The target was a hydrogenase expression/formation protein from the Sulfolobaceae.

Target sequence: MCWAVPAKVISIDSDVMATVDLGGNTFKKVAIGVENLNKGDYVMVHAGVIIAKLSKEEVIENIKFIADQIRETAEIEGEDPDKAVNEYMSIMSGVLKELEGESNGR

Starting minibinder, 65 residues in three helices: RRLSPERIIIGLEFIIHFAQYLRSNPSEDGEKGRRLIRRLARVARRIAERFPDNEEVQEILAAFA

Predicted starting complex, target first:
Amino acid sequence: MCWAVPAKVISIDSDVMATVDLGGNTFKKVAIGVENLNKGDYVMVHAGVIIAKLSKEEVIENIKFIADQIRETAEIEGEDPDKAVNEYMSIMSGVLKELEGESNGR
Amino acid sequence: RRLSPERIIIGLEFIIHFAQYLRSNPSEDGEKGRRLIRRLARVARRIAERFPDNEEVQEILAAFA
Repeated sequence: MCWAVPAKVISIDSDVMATVDLGGNTFKKVAIGVENLNKGDYVMVHAGVIIAKLSKEEVIENIKFIADQIRETAEIEGEDPDKAVNEYMSIMSGVLKELEGESNGR
Repeated sequence: RRLSPERIIIGLEFIIHFAQYLRSNPSEDGEKGRRLIRRLARVARRIAERFPDNEEVQEILAAFA
């Protein structure tokens, strides 16, 4: 299972730096720009800084938002929108399955 | 239908992260990965053009390359 979107906090390295996984074990050191950051949080990174924490629900909403944008762009450009979305979702379905498997039961 | 700047920024960051993932995890068919990255770039540009004066949006788009 490869993590692709958004970044996930792997470690809190100091008061000001964390290491995140951008997906597929692509690790990057980034500055901490939010409060109360914890290992395992889903985050958005901009310009080398964590600028927001995302809930699992927000991650799912953004995956669907991008799928909608892919569909609209394909339609405008005269491409097959279902094929375009399916290529994207073939990867994102794994992310969605992982998020569903991370219930807060523990 | 009408997109807020906040939603756009989050969406563009998702696109950047996904493109980085695709570059780090090439499929057996490298053409598939490149095709998806090109599609994501078109999506990102189309979205960002709706906010040409927003410095943060334009900065994110520039970082996509």

The site combined a helical face with neighboring strands and loops. The helical face offered hydrophobic side chains, including target F65, I66, Y88 and I91, bordered by the acidic target E72, E77, E79 and E87. The neighboring surface included target W3 to A7, L22 to N25, and Y42.

All structures were computed, and whether a mutation strengthened or weakened binding was a prediction that no measurement confirmed. Below, residues belong to the binder unless marked as the target's.

## Design 1: Q20A

Q20, in the first helix, only grazed target L22. With alanine there, predicted binding was about the same, and the starting sequence remained the working design. A20 lay at the fringe of target M1 and W3, so neither side chain appeared to contribute much.

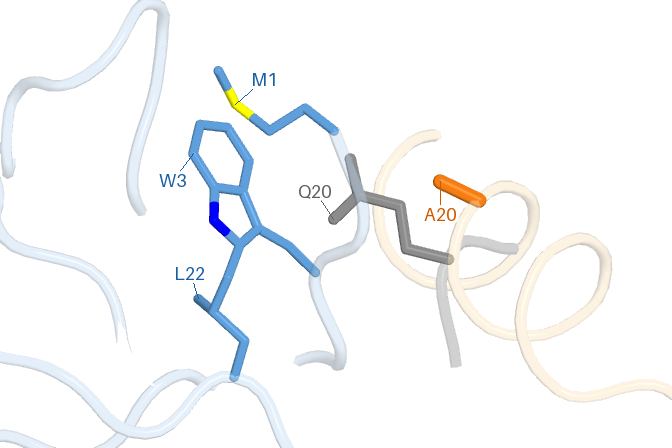
Q20A near target M1, W3 and L22, with the old side chain in gray, the new one in orange and target residues in blue. The close-ups each come from a single predicted structure, whose polar contacts are dashed; the description keeps to bonds found in a majority of the models.

## Design 2: L3Y and K32A

L3, in the opening loop, rested against target F65, while K32 in the second helix brushed target S90. The pair was favored by the calculation and carried forward. Y3 kept the contact with target F65 and added a hydrogen bond to target D68, whereas A32 only skimmed target E87 and I91. Tyrosine's ring and hydroxyl plausibly suited these adjacent aromatic and acidic residues, though neither mutation was tested alone.

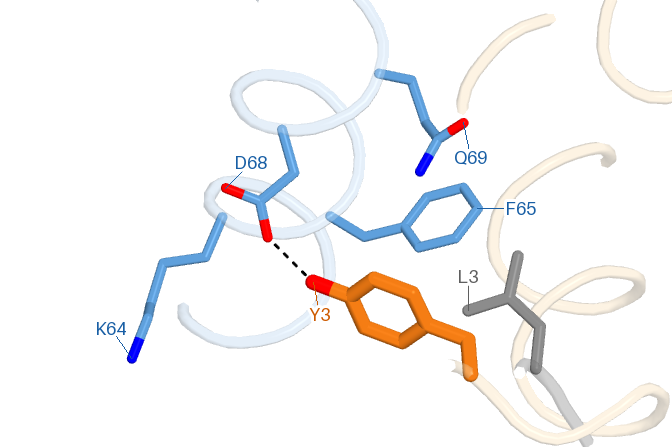
L3Y with target K64, F65, D68 and Q69.

## Design 3: I8M and R50L

I8 in the first helix lay against target F65, and R50 in the second made a hydrogen bond to target Q69 and a salt bridge to target E72. The change was computed to be roughly neutral and was not kept. M8 still met target F65, while L50 had no lasting contact. R46 picked up target Q69 and E72, perhaps compensating.

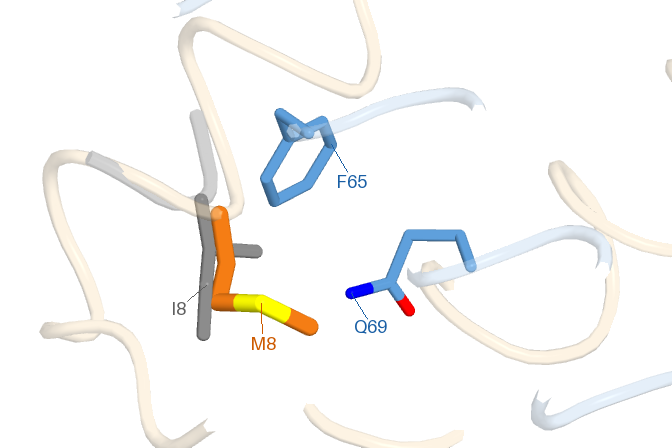
I8M with target F65 and Q69.

## Design 4: R39Q and R46L

In the second helix, R39 touched target I70 and A84 and formed a salt bridge with target E79, while R46 lay along target T73 and I76. Predicted binding was far weaker, and both arginines stayed. Q39 retained only target I70, and L46 only target T73. Losing reach and two positive charges beside an acidic surface was the likely cause, with each mutation's share unknown.

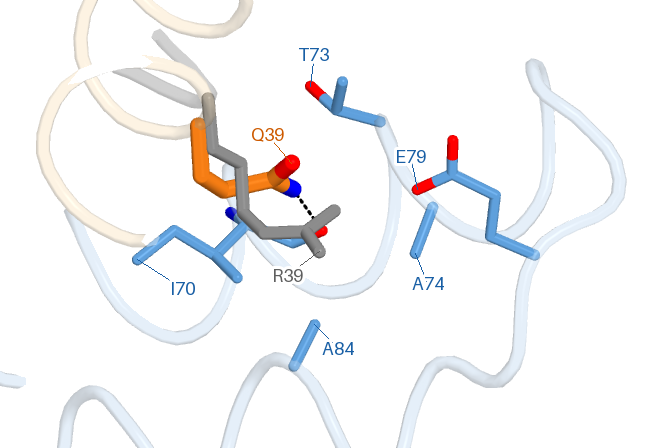
R39Q with target I70, T73, A74, E79 and A84.

## Design 5: E13K and L40F

E13 in the first helix made marginal contact with target A4 and M44, as did L40 in the second with target I66 and I70. This design was more likely to bind, by the model, and became the working design. K13 met target W3, A4 and P6 and hydrogen-bonded to the target A4 backbone, while F40 settled against target I66 and Y88. Both positions went from loose to firmer contact, so either could have supplied the gain.

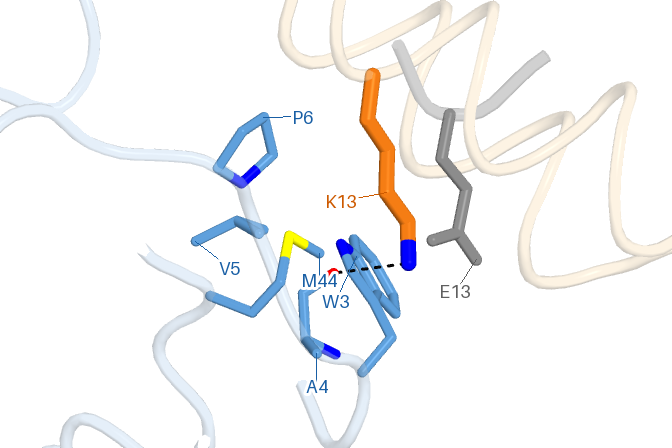
E13K with target W3, A4, V5, P6 and M44.

## Design 6: Q20I and R42N

Q20 now rested on target G23, and R42 in the second helix formed salt bridges with target E77 and E79. The pair was disfavored by the calculation and dropped. I20 still touched target G23, but N42 offered only a hydrogen bond to target E77. The lost charge pairing was a likely cost, although a backbone hydrogen bond between Y21 and target G23 also disappeared.

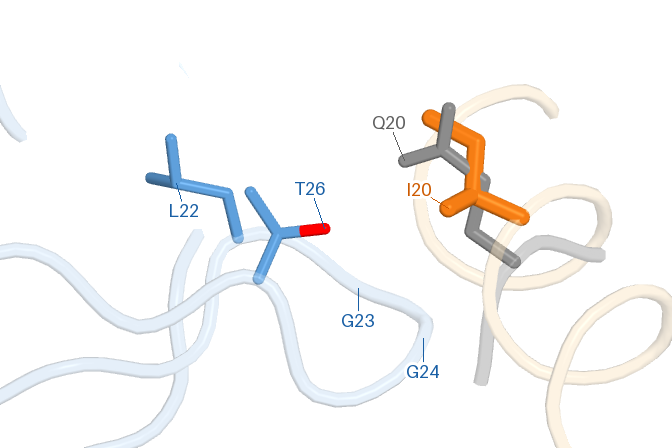
Q20I with target L22, G23, G24 and T26.

## Design 7: G11L and R42E

G11 in the first helix sat just within reach of target N62, F65 and I66, while R42 paired with target E77 and E79. Predicted binding was weaker, leaving the working design unchanged. L11 gained packing against target F65, but E42 lost the salt bridges and merely grazed target T73. An acid facing target glutamates was probably a poor match, though the added bulk at position 11 may also have mattered.

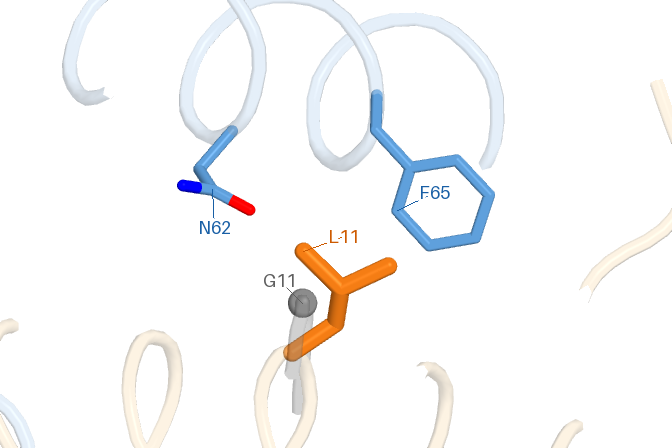
G11L with target N62 and F65.

## Design 8: F18Q

F18, in the first helix, nestled among target I63, I66 and M92. Its replacement was computed to be strongly unfavorable and was not adopted. Q18 left those residues and instead touched and hydrogen-bonded to target Y88. The new polar contact apparently could not repay the removal of a large nonpolar ring from a hydrophobic patch.

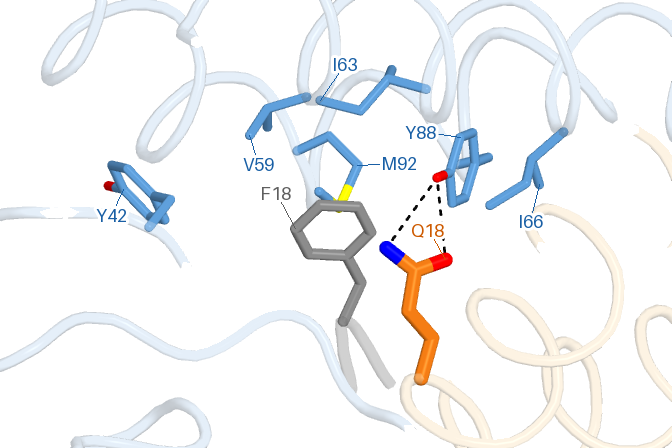
F18Q with target Y42, V59, I63, I66, Y88 and M92.

## Design 9: H17Y

H17, in the first helix, contacted target P6, A7, L22, G23 and Y42 and hydrogen-bonded to the target L22 backbone. Predicted binding was stronger with tyrosine, which joined the working design. Y17 touched the same residues without that hydrogen bond. The larger ring may have filled the space better, but the contacts alone did not explain the gain.

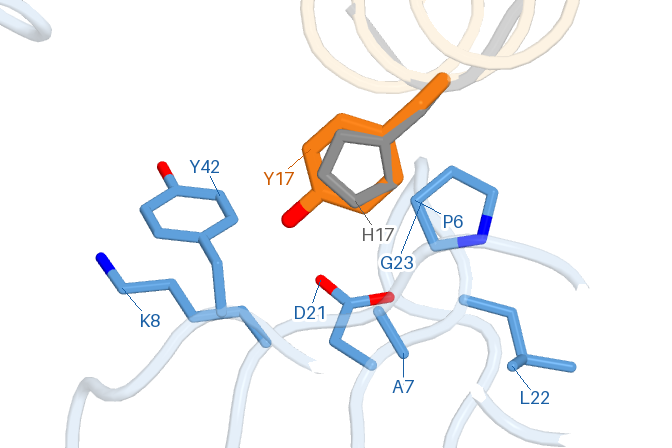
H17Y with target P6, A7, L22, G23 and Y42.

## Design 10: I10V and K13H

In the first helix, I10 scarcely reached target N62, while K13 touched target P6 and hydrogen-bonded to the target A4 backbone. The model rated this design less likely to bind, and it was set aside. V10 remained peripheral, and H13 lay against target W3, V5 and P6 without the hydrogen bond. Lysine's long, flexible reach to the backbone was plausibly the more important loss.

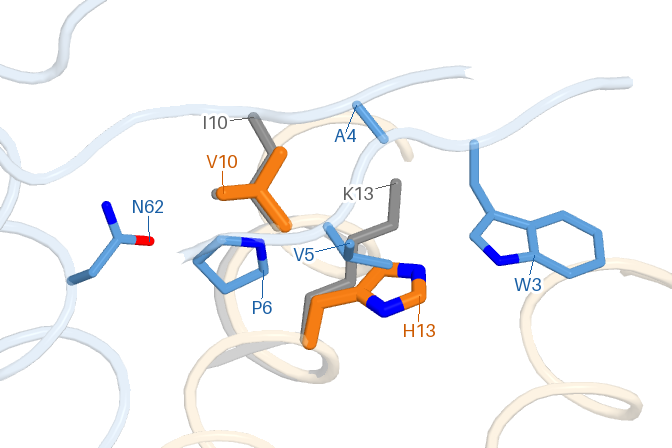
K13H and I10V with target W3, A4, V5, P6 and N62.

## Design 11: R7N and E56M

R7 in the first helix hydrogen-bonded to target N62, and E56 in the third both touched and hydrogen-bonded to target W3. Predicted binding hardly changed, and neither mutation was kept. N7 only brushed target N62, while M56 stayed against target W3. The lost hydrogen bonds may have been worth little, or were offset by new contacts, including a salt bridge from R1 to target D68.

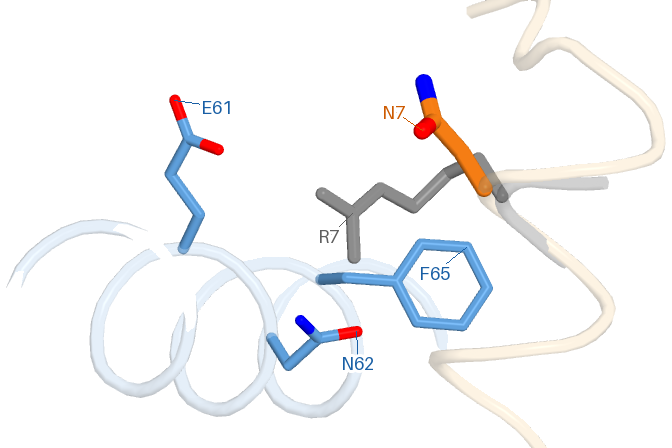
R7N with target E61, N62 and F65.

## Design 12: I10T

I10 had only a glancing contact with target N62. The calculation showed no clear preference for threonine, so isoleucine stayed. T10 was equally peripheral, which probably explained why a smaller, more polar side chain was tolerated.

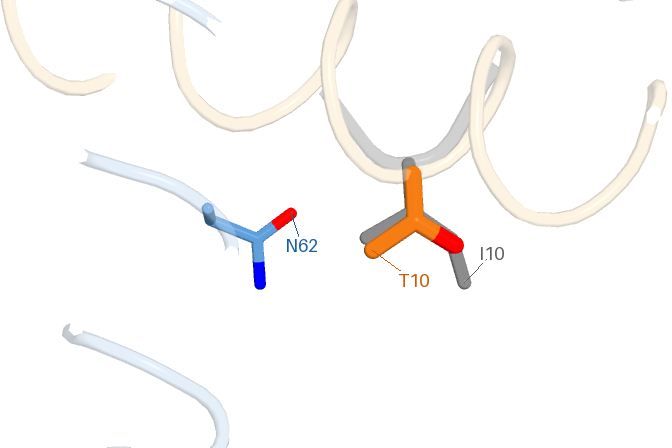
I10T with target N62.

## Design 13: Y17I and L22R

Y17 lay among target P6, A7, L22, G23 and Y42, while the binder's own L22, farther along the first helix, touched target I91. The pair was heavily disfavored by the calculation and discarded. The binder shifted on the target, with I17 meeting target M1, W3 and V5, and R22 hydrogen-bonding to target T26 and the target G24 backbone. Removing the ring, putting a charge at a hydrophobic contact, or both could have unsettled the earlier arrangement.

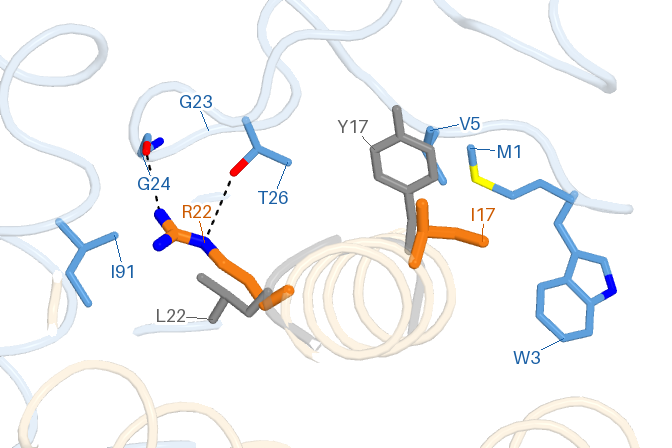
Y17I and L22R, with the old binder laid onto the new pose, near target M1, W3, V5, G24, T26 and I91.

## Design 14: Y3L and Y17H

These mutations restored two starting residues. Y3 had engaged target F65 and D68, and Y17 the patch around target P6 and Y42. The design was far less likely to bind, by the model, so both tyrosines stayed. L3 kept target F65 but lost the hydrogen bond to target D68, while H17 hydrogen-bonded to the backbone of target P6 and L22 but no longer packed against target Y42. Together with designs 2 and 9, this suggested that both tyrosines contributed.

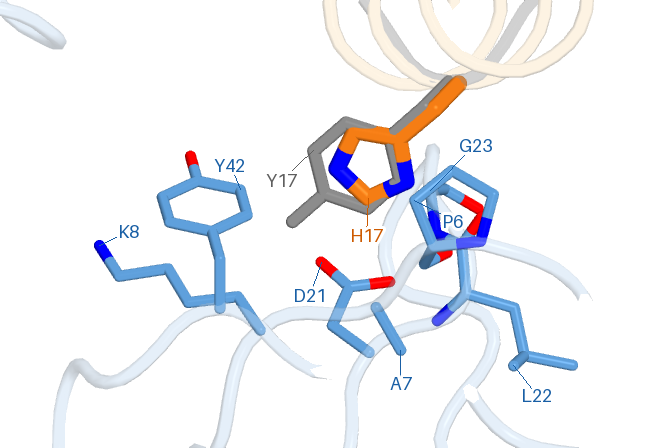
Y17H with target P6, A7, L22, G23 and Y42.

## Design 15: S24H and E56F

S24, late in the first helix, touched target G24 and hydrogen-bonded to its backbone, while E56 touched and hydrogen-bonded to target W3. The pair was computed to be unfavorable and was left out. H24 and F56 kept the respective packing contacts, but neither hydrogen bond survived. Since design 11 had tolerated losing the bond at position 56, the likelier causes were the loss of the small serine or the bulk of phenylalanine.

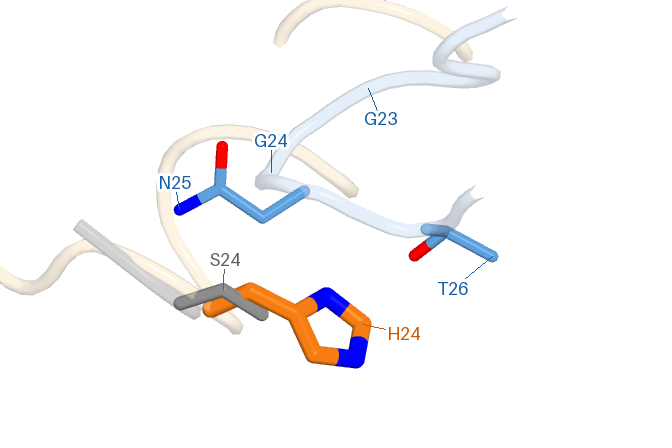
S24H with target G23, G24, N25 and T26.

## Design 16: Y17S

Y17 spanned target P6, A7, L22, G23 and Y42. With serine, predicted binding was much weaker, and tyrosine was retained. S17 hardly reached even target P6, and S24 lost its hold on target G24. This single mutation supported the inference that position 17 needed a large ring, for which a hydroxyl alone was no substitute.

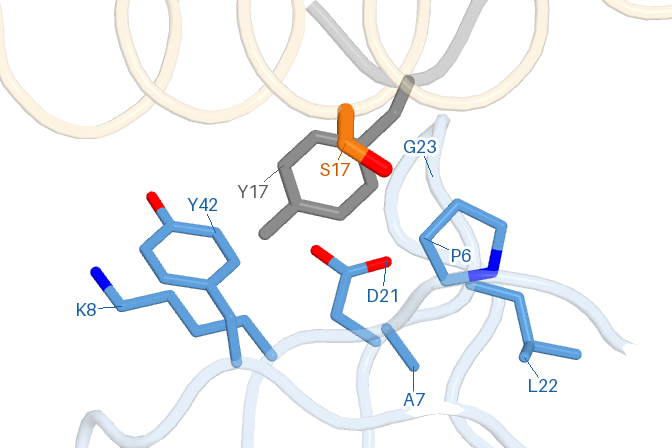
Y17S with target P6, A7, L22, G23 and Y42.

## Design 17: I16L and I47L

I16 in the first helix had no persistent target contact, and I47 in the second leaned on target F65. The pair was computed to be favorable and entered the working design. L16 also stayed clear of the target, while L47 reached both target F65 and Q69. Leucine's different branching may have fitted better there, and its greater helix propensity could have helped at either position.

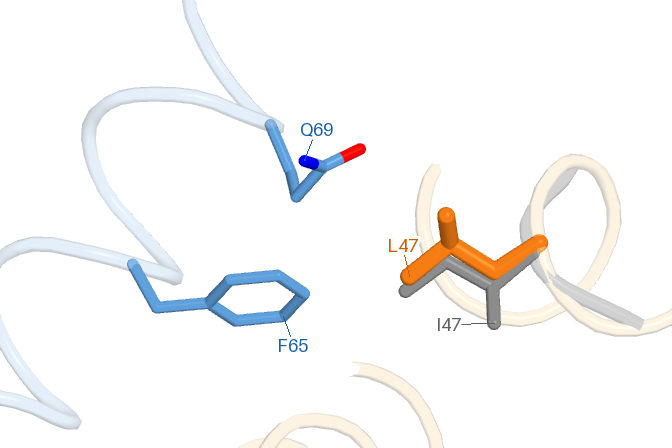
I47L with target F65 and Q69.

## The resulting binder and its interface

Design 17 was the best overall, carrying L3Y, E13K, I16L, H17Y, K32A, L40F and I47L. Its predicted binding was far stronger than that of the start, and its interface was modelled with confidence.

Final sequence: RRYSPERIIIGLKFILYFAQYLRSNPSEDGEAGRRLIRRFARVARRLAERFPDNEEVQEILAAFA

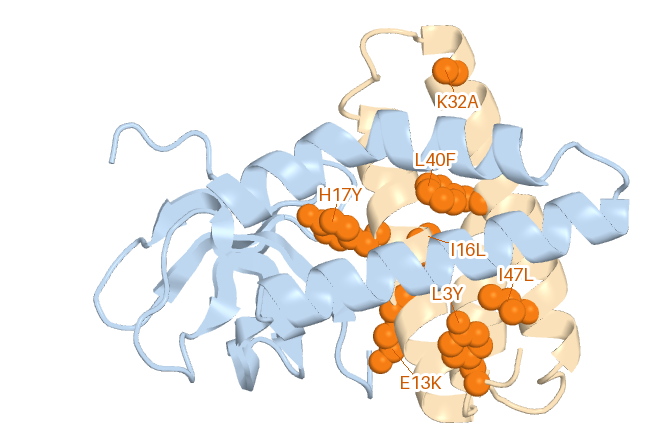
The final complex, with the target in pale blue, the binder in pale orange and side chains that differ from the start as orange spheres.

The predictions most clearly favored two aromatic anchors, each tested alone: tyrosine at binder position 17 against target P6, L22 and Y42, and phenylalanine at 18 against target I63, I66 and M92. Evidence from paired mutations favored arginines at 39, 42 and 46 along the target's acidic border, tyrosine at 3 beside target F65 and D68, and phenylalanine at 40 and leucine at 47 on the helical face. It also pointed to lysine at 13 and, less certainly, serine at 24 as hydrogen-bond partners for the target's loop backbone.

Binder positions 7, 8, 10, 20, 50 and 56 each tolerated at least one substitution with little predicted effect. The calculations argued against shrinking either aromatic anchor, making position 18 polar, removing or reversing the positive charges facing target E77 and E79, and trading the hydrogen bonds to the target's backbone at positions 13 and 24 for packing alone.